Fitting a minibinder to a charged face of a SPOR domain protein

The target, a SPOR domain-containing protein from Desulfobacteria, presents acids, arginines and oily side chains close together. A binder must cover the oily parts without stranding a charge or pressing like charges together. Every structure and binding outcome here is computed, and none is measured.

Target sequence: MKIPCNHDKNLNNILQKRTNYYALIRGPSYGSLDFVDREEIRTAIREKLESHGIRFQEYTWVWDEDDRCLLLVGTFENEEEANQCIKRYESMGFKTCIKTSLSGSANI

Starting binder, 82 residues: SRTRYILRRAVPLLKYIEVKDKEEKQKLIEKVERAIEGQDVDINDLIQDIKNFADKFEKEMSPKAARLLRKFIAILERLARQ

This is the structural model for those sequences.
């Protein structure tokens, strides 16, 4: 009776009913924008973060059903922590949201 | 590193930029890729190579692509000074 070690984490999640809260910076919709325009959107968000002293080593870009540019800035098991996180970014002038699932991501 | 991240973004921009001298472009892309992989590439020399490419092929780039490339160069220069 051998249970692979890697499914232990999945079983633990089921028994504990964990919910992840994803704190996101909300950018504009990509829509029909070309490559350069899309990259400029991401660059602008990165530079604004840098201007506030926030210097990520990697940026995890995600998108929603409307092809909206989103940047993951935190993952929490506690909704209040996620709320506190987005309030910090809102004080810097970013639009934000919290999601409990992600449609996709790219490490770009 | 933040420098590596910006270099990774520069590759698809360079590929997007259409220039007549495809060999010179490909050589630059390969040097950027070596730097991303952690090979022994002098970052200041690489930034200068990107600047030289931007200068040489300015008229062949769309204005938007040229501005973005210059922005990447400026970011890389700032990161290299830190």
């Amino acid at each position: 009776m051998k249970i692979p070690c890697n499914h232990d984490k999945n079983l633990n999640n089921i028994l504990q009913k964990r919910t992840n809260y994803y704190a996101l910076i909300r950018g504009p919709s990509y829509g029909s924008l070309d490559f350069v325009d899309r990259e400029e959107i991401r660059t602008a968000i990165r530079e604004k973060l840098e201007s506030h002293g926030i210097r990520f080593q990697e940026y995890t870009w995600v998108w929603d059903e409307d092809d909206r540019c989103l940047l993951l800035v935190g993952t929490f098991e506690n909704e209040e922590e996620a709320n506190q996180c987005i309030k910090r970014y809102e004080s810097m002038g970013f639009k934000t949201c919290i999601k409990t699932s992600l449609s996709g991501s790219a490490n770009i | 590193s933040r420098t590596r991240y910006i270099l990774r973004r520069a590759v698809p921009l360079l590929k997007y930029i259409e220039v007549k001298d495809k060999e010179e472009k490909q050589k630059l892309i390969e040097k950027v890729e070596r730097a991303i992989e952690g090979q022994d590439v002098d970052i200041n020399d690489l930034i200068q190579d990107i600047k030289n490419f931007a200068d040489k092929f300015e008229k062949e780039m769309s204005p938007k692509a040229a501005r973005l490339l210059r922005k990447f160069i400026a970011i890389l220069e700032r990161l290299a000074r830190q």

The binder uses helices 1 and 4 to meet a target helix running from about F35 to E50, with its neighboring loops. Each variant is made from the best design so far and compared with it. Edits always name binder residues.

The first variant is R2→M + G38→R + I75→D. In helix 1, R2 pairs with target E50 but lies against the like-charged R55. In helix 4, I75 packs on target E47, while loop residue G38 has no steady contact. Interaction with the target is predicted to be favored, and this becomes the best design so far. M2 packs on target R46, R55 and Y59, and D75 forms a salt bridge with R46, though near the acidic E47. Binder R38 stays off the interface. Relieving one repulsion and pairing a target arginine may both help.

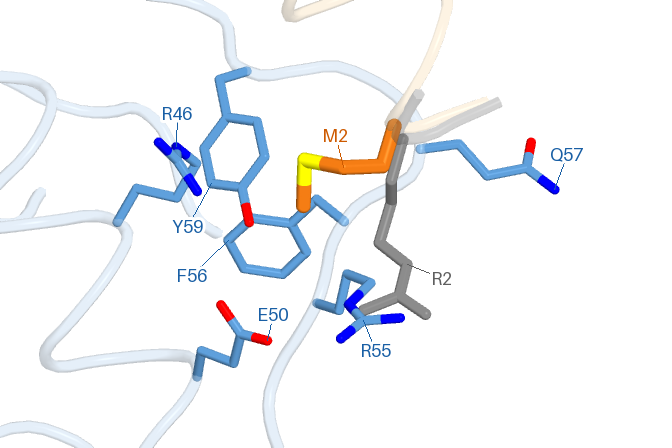
R2→M near target R46, E50, R55 and Y59, with the old side chain gray, the new one orange and target residues blue. Here and below, any dashes link polar atoms that lie close in one sampled model; the text goes by what most predictions agree on, which may be fewer bonds.

V11→L + E24→A alters positions in helices 1 and 2 that have no steady target contact. This form is predicted to perform worse than the best design so far and is dropped. Neither new residue engages the target, so contacts do not explain the loss.

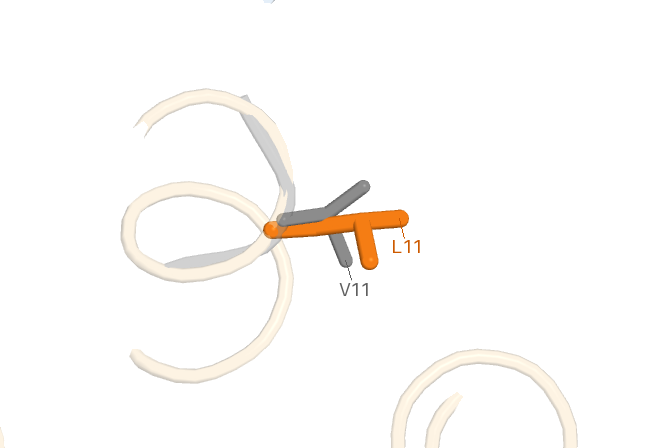
V11→L, with no target residue close enough to be drawn.

R4→L + Y5→D + R8→H falls in helix 1. Y5 packs on target R46 and Y59 and hydrogen-bonds to W61, R8 grazes E58, and R4 has no steady partner. The combination greatly weakens predicted binding, leaving no reliable docked structure. Losing Y5 is a plausible cause, since a short acid cannot cover what an aromatic ring does.

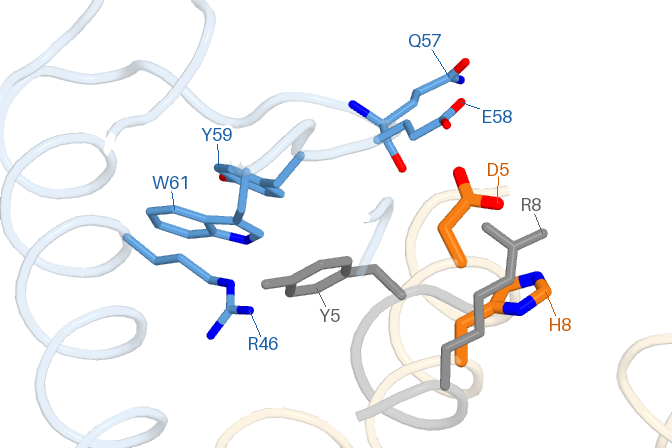
Y5→D and R8→H near target R46, E58, Y59 and W61.

In Y16→Q + L68→Q + D75→E, Y16 of helix 1 rests on target F35 and V36, L68 of helix 4 rests on V36 and E39, and D75 pairs with R46. The binder ends up binding far worse in the model, with no dependable placement. Two polar glutamines probably make a poor cover for the oily F35 and V36.

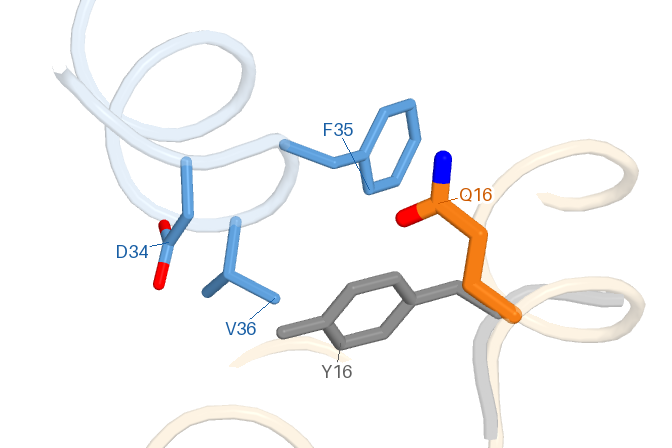
Y16→Q, laid onto the earlier pose, near target D34, F35 and V36.

A65→W + R78→Y edits helix 4, where A65 just brushes target V36 and R78 pairs with E50, close to R46 and R55. Modeling suggests a large loss of affinity, and the pose becomes uncertain. Tryptophan may be too bulky here, or the salt bridge may be missed.

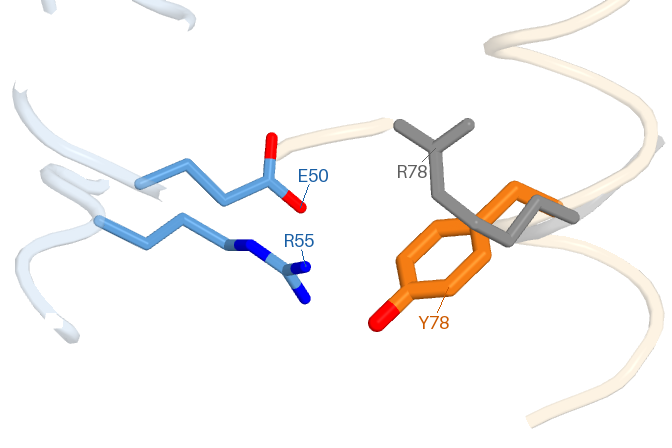
R78→Y, laid onto the earlier pose, near target E50 and R55.

K64→E + F72→L also edits helix 4. K64 forms salt bridges with target D34 and D37, and F72 packs on E39. Under this variant, the predicted interaction is disfavored. The binder docks differently, with E64 meeting target R38, R42 and W63, and L72 making no steady contact. Repulsion from the two aspartates may drive the move, so new salt bridges need not mean progress.

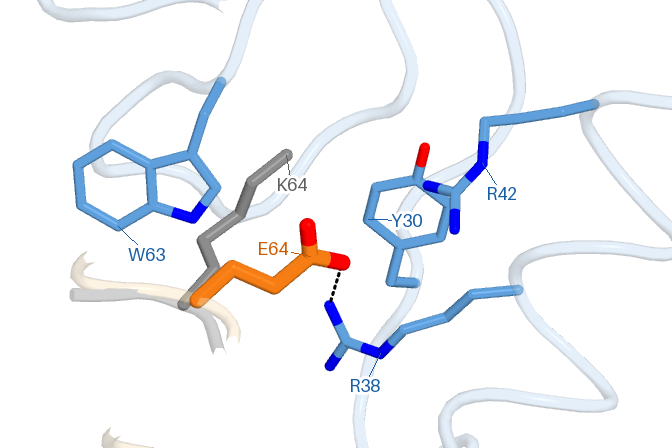
K64→E near target Y30, R38, R42 and W63, with the old binder laid onto the new pose.

R9→L + R78→K changes two arginines. R9, in helix 1, pairs with target E39 near R42 and hydrogen-bonds to the I108 backbone, while R78 pairs with E50. This form performs far worse in the prediction and cannot be placed with confidence. Lysine keeps its charge but leucine does not, which casts suspicion on position 9.

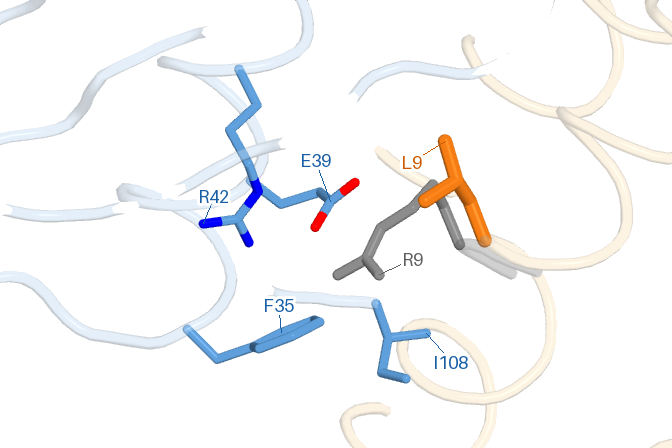
R9→L, laid onto the earlier pose, near target F35, E39, R42 and I108.

In I36→L + L68→Y, I36 of helix 2 has no steady target contact, and L68 packs on target V36 and E39. The pair improves predicted binding and is carried forward. Y68 keeps both contacts, extends to target E40 and hydrogen-bonds to T43, while binder Y16 gains a hydrogen bond to target D34. Tyrosine seems suited to this half-oily, half-polar spot, although L36 could contribute indirectly.

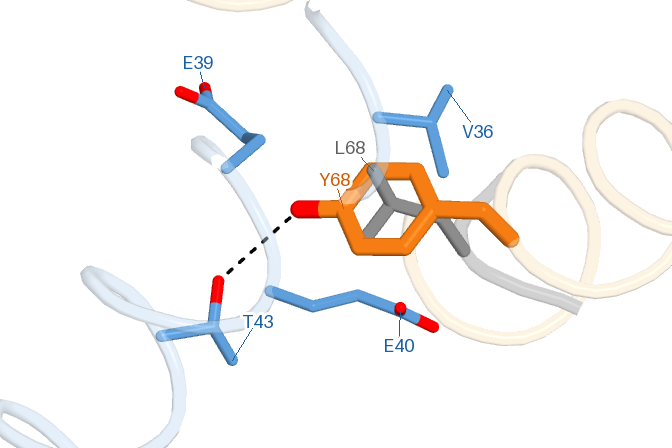
L68→Y near target V36, E39, E40 and T43.

In A10→V + P12→L + Q26→E, only P12, in helix 1, holds a steady contact, with target F35. The binder is expected to end up binding far worse. L12 packs on target F35 and I108, and V10 and E26 stay off the interface. Binder K64 loses its bridge to target D34, and K71 nears the like-charged R46, but these shifts do not identify the responsible edit.

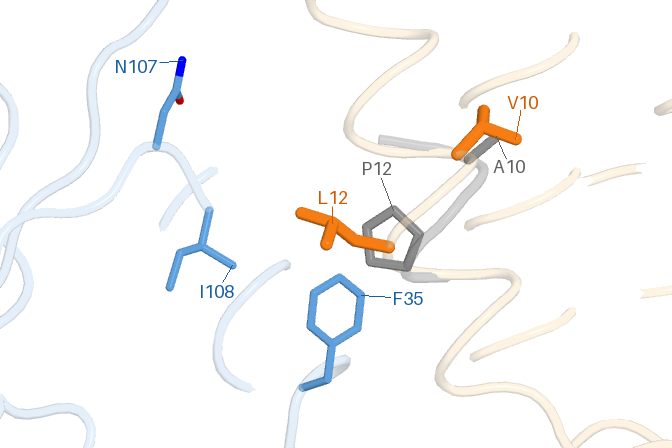
P12→L and A10→V near target F35, N107 and I108.

R9→P + K64→R replaces the partners of target E39 and of D34 and D37, respectively. R9 also now hydrogen-bonds to the target's N107 backbone. Modeling suggests a steep drop in affinity, with no trustworthy pose. Arginine preserves the charge at 64, whereas proline removes it at 9 and may distort the helix.

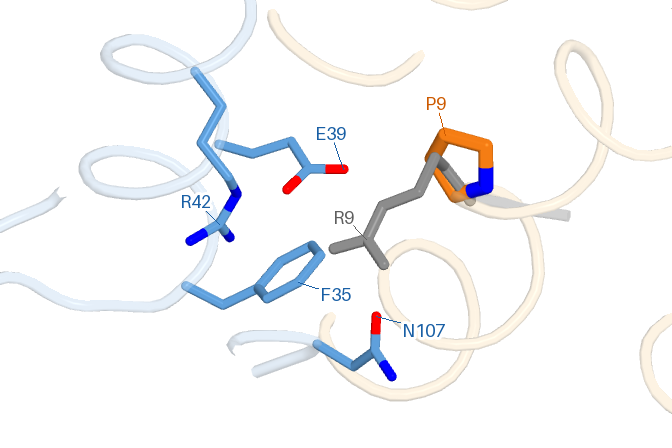
R9→P, laid onto the earlier pose, near target F35, E39, R42 and N107.

R9→M + L79→D changes the partner of target E39 and a helix 4 leucine that skims R46 and R55. Predicted interaction is strongly disfavored, and docking is unresolved. Methionine is long like arginine but cannot form a salt bridge, and the new aspartate evidently offers no rescue.

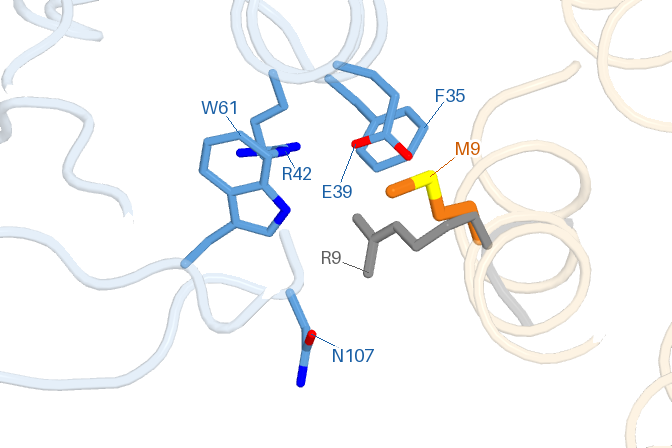
R9→M, laid onto the earlier pose, near target E39, R42, W61 and N107.

R9→M + D75→H edits the residues paired with target E39 and R46, respectively. This form is computed to perform far worse than the best design so far and has no convincing placement. Giving up two salt bridges at once is a likely reason.

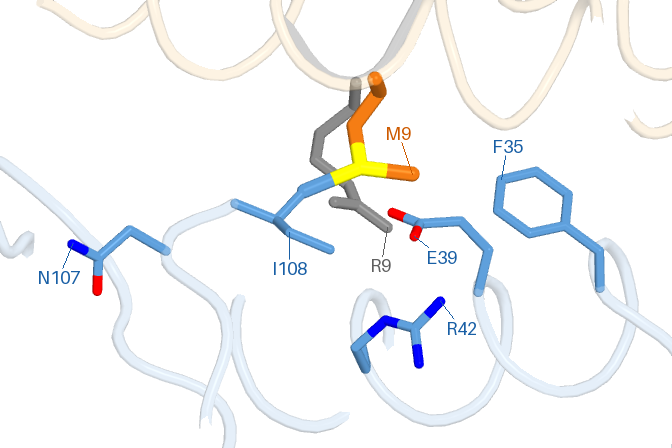
R9→M near target F35, E39, R42, N107 and I108.

In K64→G + R78→M, K64 bridges target D34 and D37 and packs on V36, while R78 pairs with E50. The edits sharply weaken modeled binding and leave the pose in doubt. Both ends of helix 4 lose a charge pairing, and glycine may also loosen the helix.

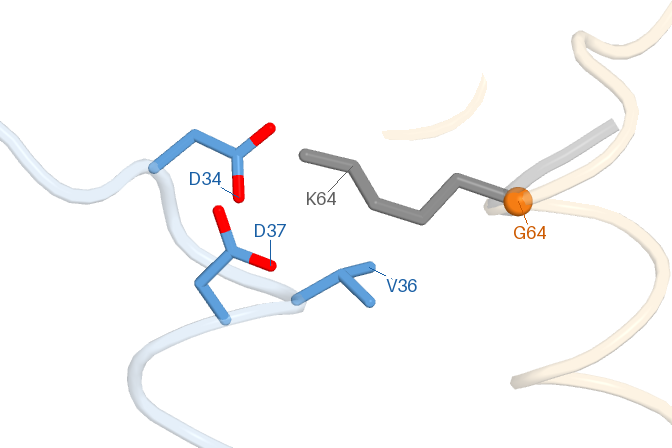
K64→G, laid onto the earlier pose, near target D34, V36 and D37.

I6→M + P12→L lies in helix 1, where I6 packs on target R46 and P12 on F35. The binder ends up with better predicted binding, and both edits are kept. L12 packs on target F35 and N107, while M6 only grazes R46. Binder M2 gains a backbone hydrogen bond with target Q57, and R78 loses both its bridge to E50 and its closeness to R46. Leucine may improve the helix and its packing, but it also appeared in a much poorer variant, so its effect cannot be separated from its companions'.

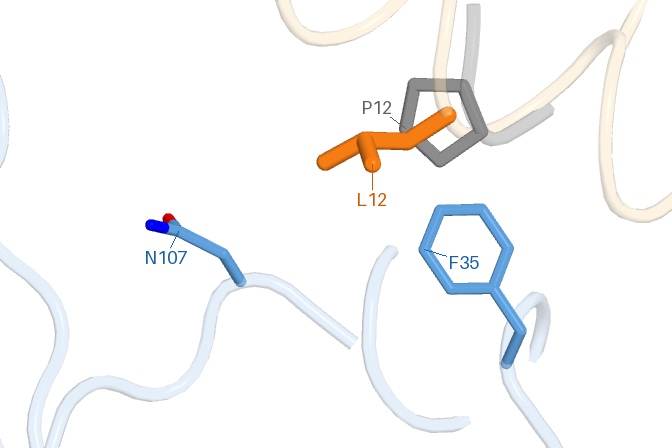
P12→L near target F35 and N107.

In S1→D + R9→Y, the terminal S1 lightly touches target Q57, and R9 pairs with E39. Modeling suggests that the binder loses much of its affinity, along with any clear pose. An aromatic ring probably cannot replace the charge facing E39.

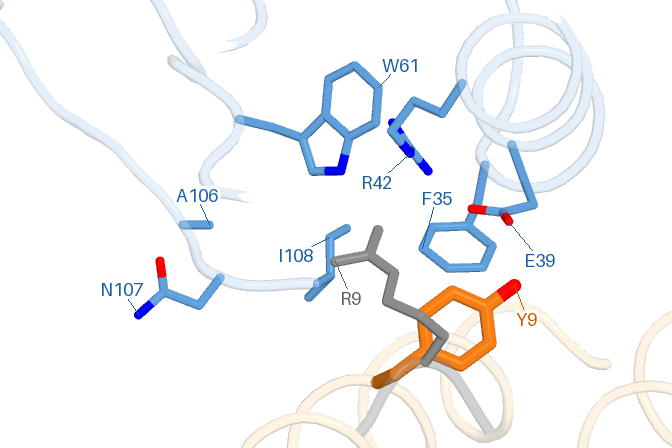
R9→Y near target F35, E39, R42, W61 and N107.

In A65→H + Y68→Q, A65 brushes target V36, while Y68 spans V36, E39 and E40 and hydrogen-bonds to T43. Interaction is predicted to be heavily disfavored. H65 and Q68 each pack on V36 alone, so losing the tyrosine's broad coverage is a likely cause.

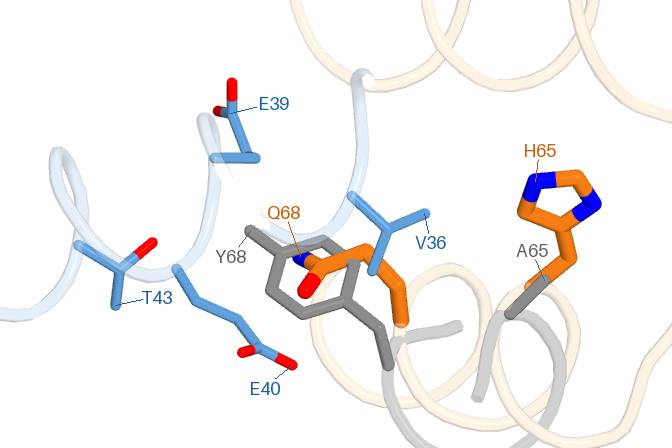
Y68→Q and A65→H near target V36, E39, E40 and T43.

L13→P + Y68→V changes a helix 1 leucine resting on target F35, and the tyrosine spanning V36 to T43. This form is predicted to perform far worse, and no reliable complex emerges. Proline may kink helix 1, and valine lacks both the reach and the hydroxyl of tyrosine.

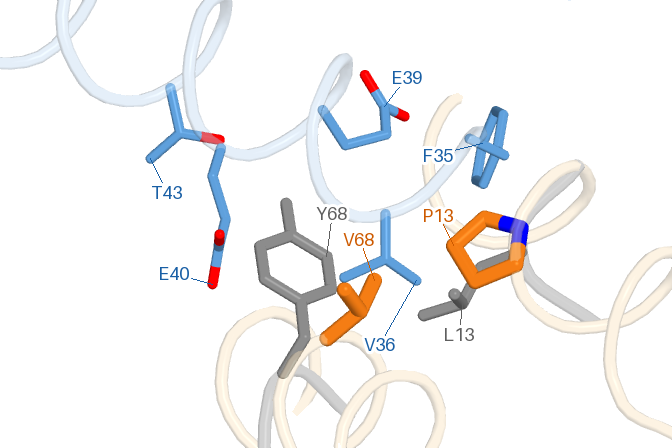
Y68→V and L13→P, laid onto the earlier pose, near target F35, V36, E39 and T43.

In Y5→L + R9→E, Y5 packs on target E58 and Y59 and hydrogen-bonds to W61, while R9 pairs with E39. The pair greatly weakens computed binding and yields no settled pose. Leucine cannot make that hydrogen bond, and glutamate would probably repel E39.

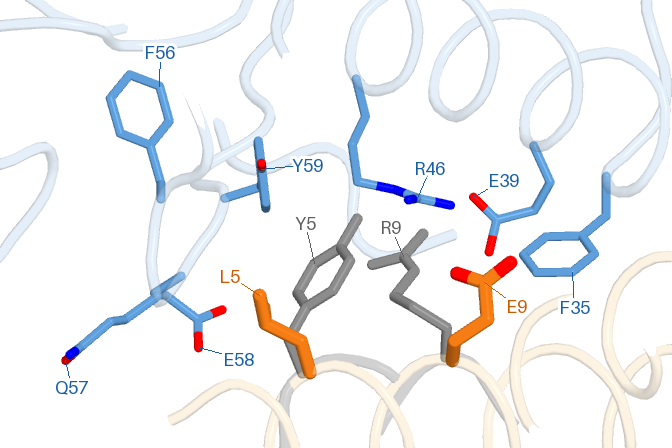
R9→E and Y5→L, laid onto the earlier pose, near target E39, R46, E58 and Y59.

In R9→Y + L13→M + K71→M, R9 and helix 4's K71 pair with target E39 and E47, respectively, and L13 rests on F35. The binder is expected to end up binding far worse, with its placement uncertain. Two target acids lose their partners, which may explain the result.

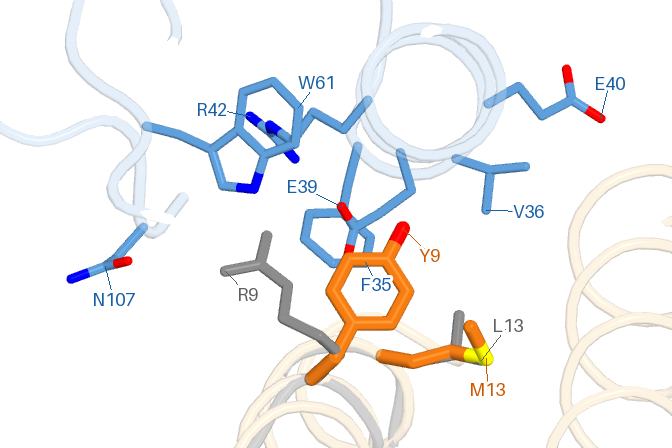
R9→Y and L13→M, laid onto the earlier pose, near target F35, V36, E39 and R42.

The overall best design carries R2→M + I6→M + P12→L + I36→L + G38→R + L68→Y + I75→D. It is predicted to bind far better than the start, with a confidently modeled interface.

Final binder: SMTRYMLRRAVLLLKYIEVKDKEEKQKLIEKVERALERQDVDINDLIQDIKNFADKFEKEMSPKAARYLRKFIADLERLARQ

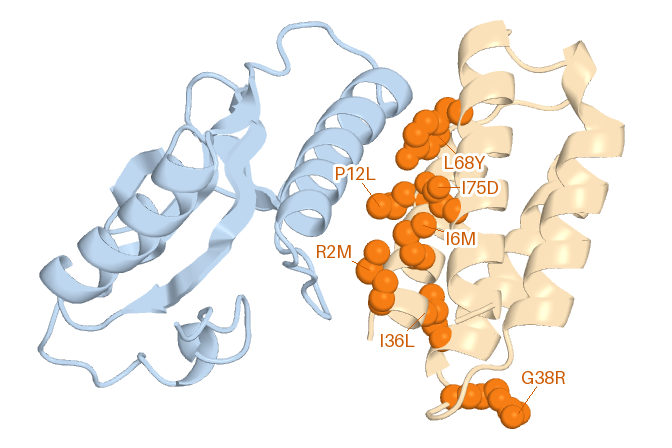
The final complex, with the target pale blue, the binder pale orange and side chains that differ from the start as orange spheres.

Because edits always come in groups, what the predictions favor is a pattern, with no single residue proven essential. They favor positive side chains facing the target's acids: R9 at E39, K64 at D34 and D37, K71 at E47 and R8 at E58. The evidence is strongest for R9, since every variant replacing it fares far worse. They favor oily cover from binder L12, L13 and Y16 over target F35, and tyrosines at 5 and 68 that both pack and hydrogen-bond, to target W61 and T43 respectively. Beside the target's arginines they favor the neutral M2. Aspartate at 75 is less certain, as its bridge to target R46 is absent from the final model.

The predictions argue against removing or reversing the charges at binder positions 9 and 64, shrinking the interface tyrosines, and introducing proline into helix 1.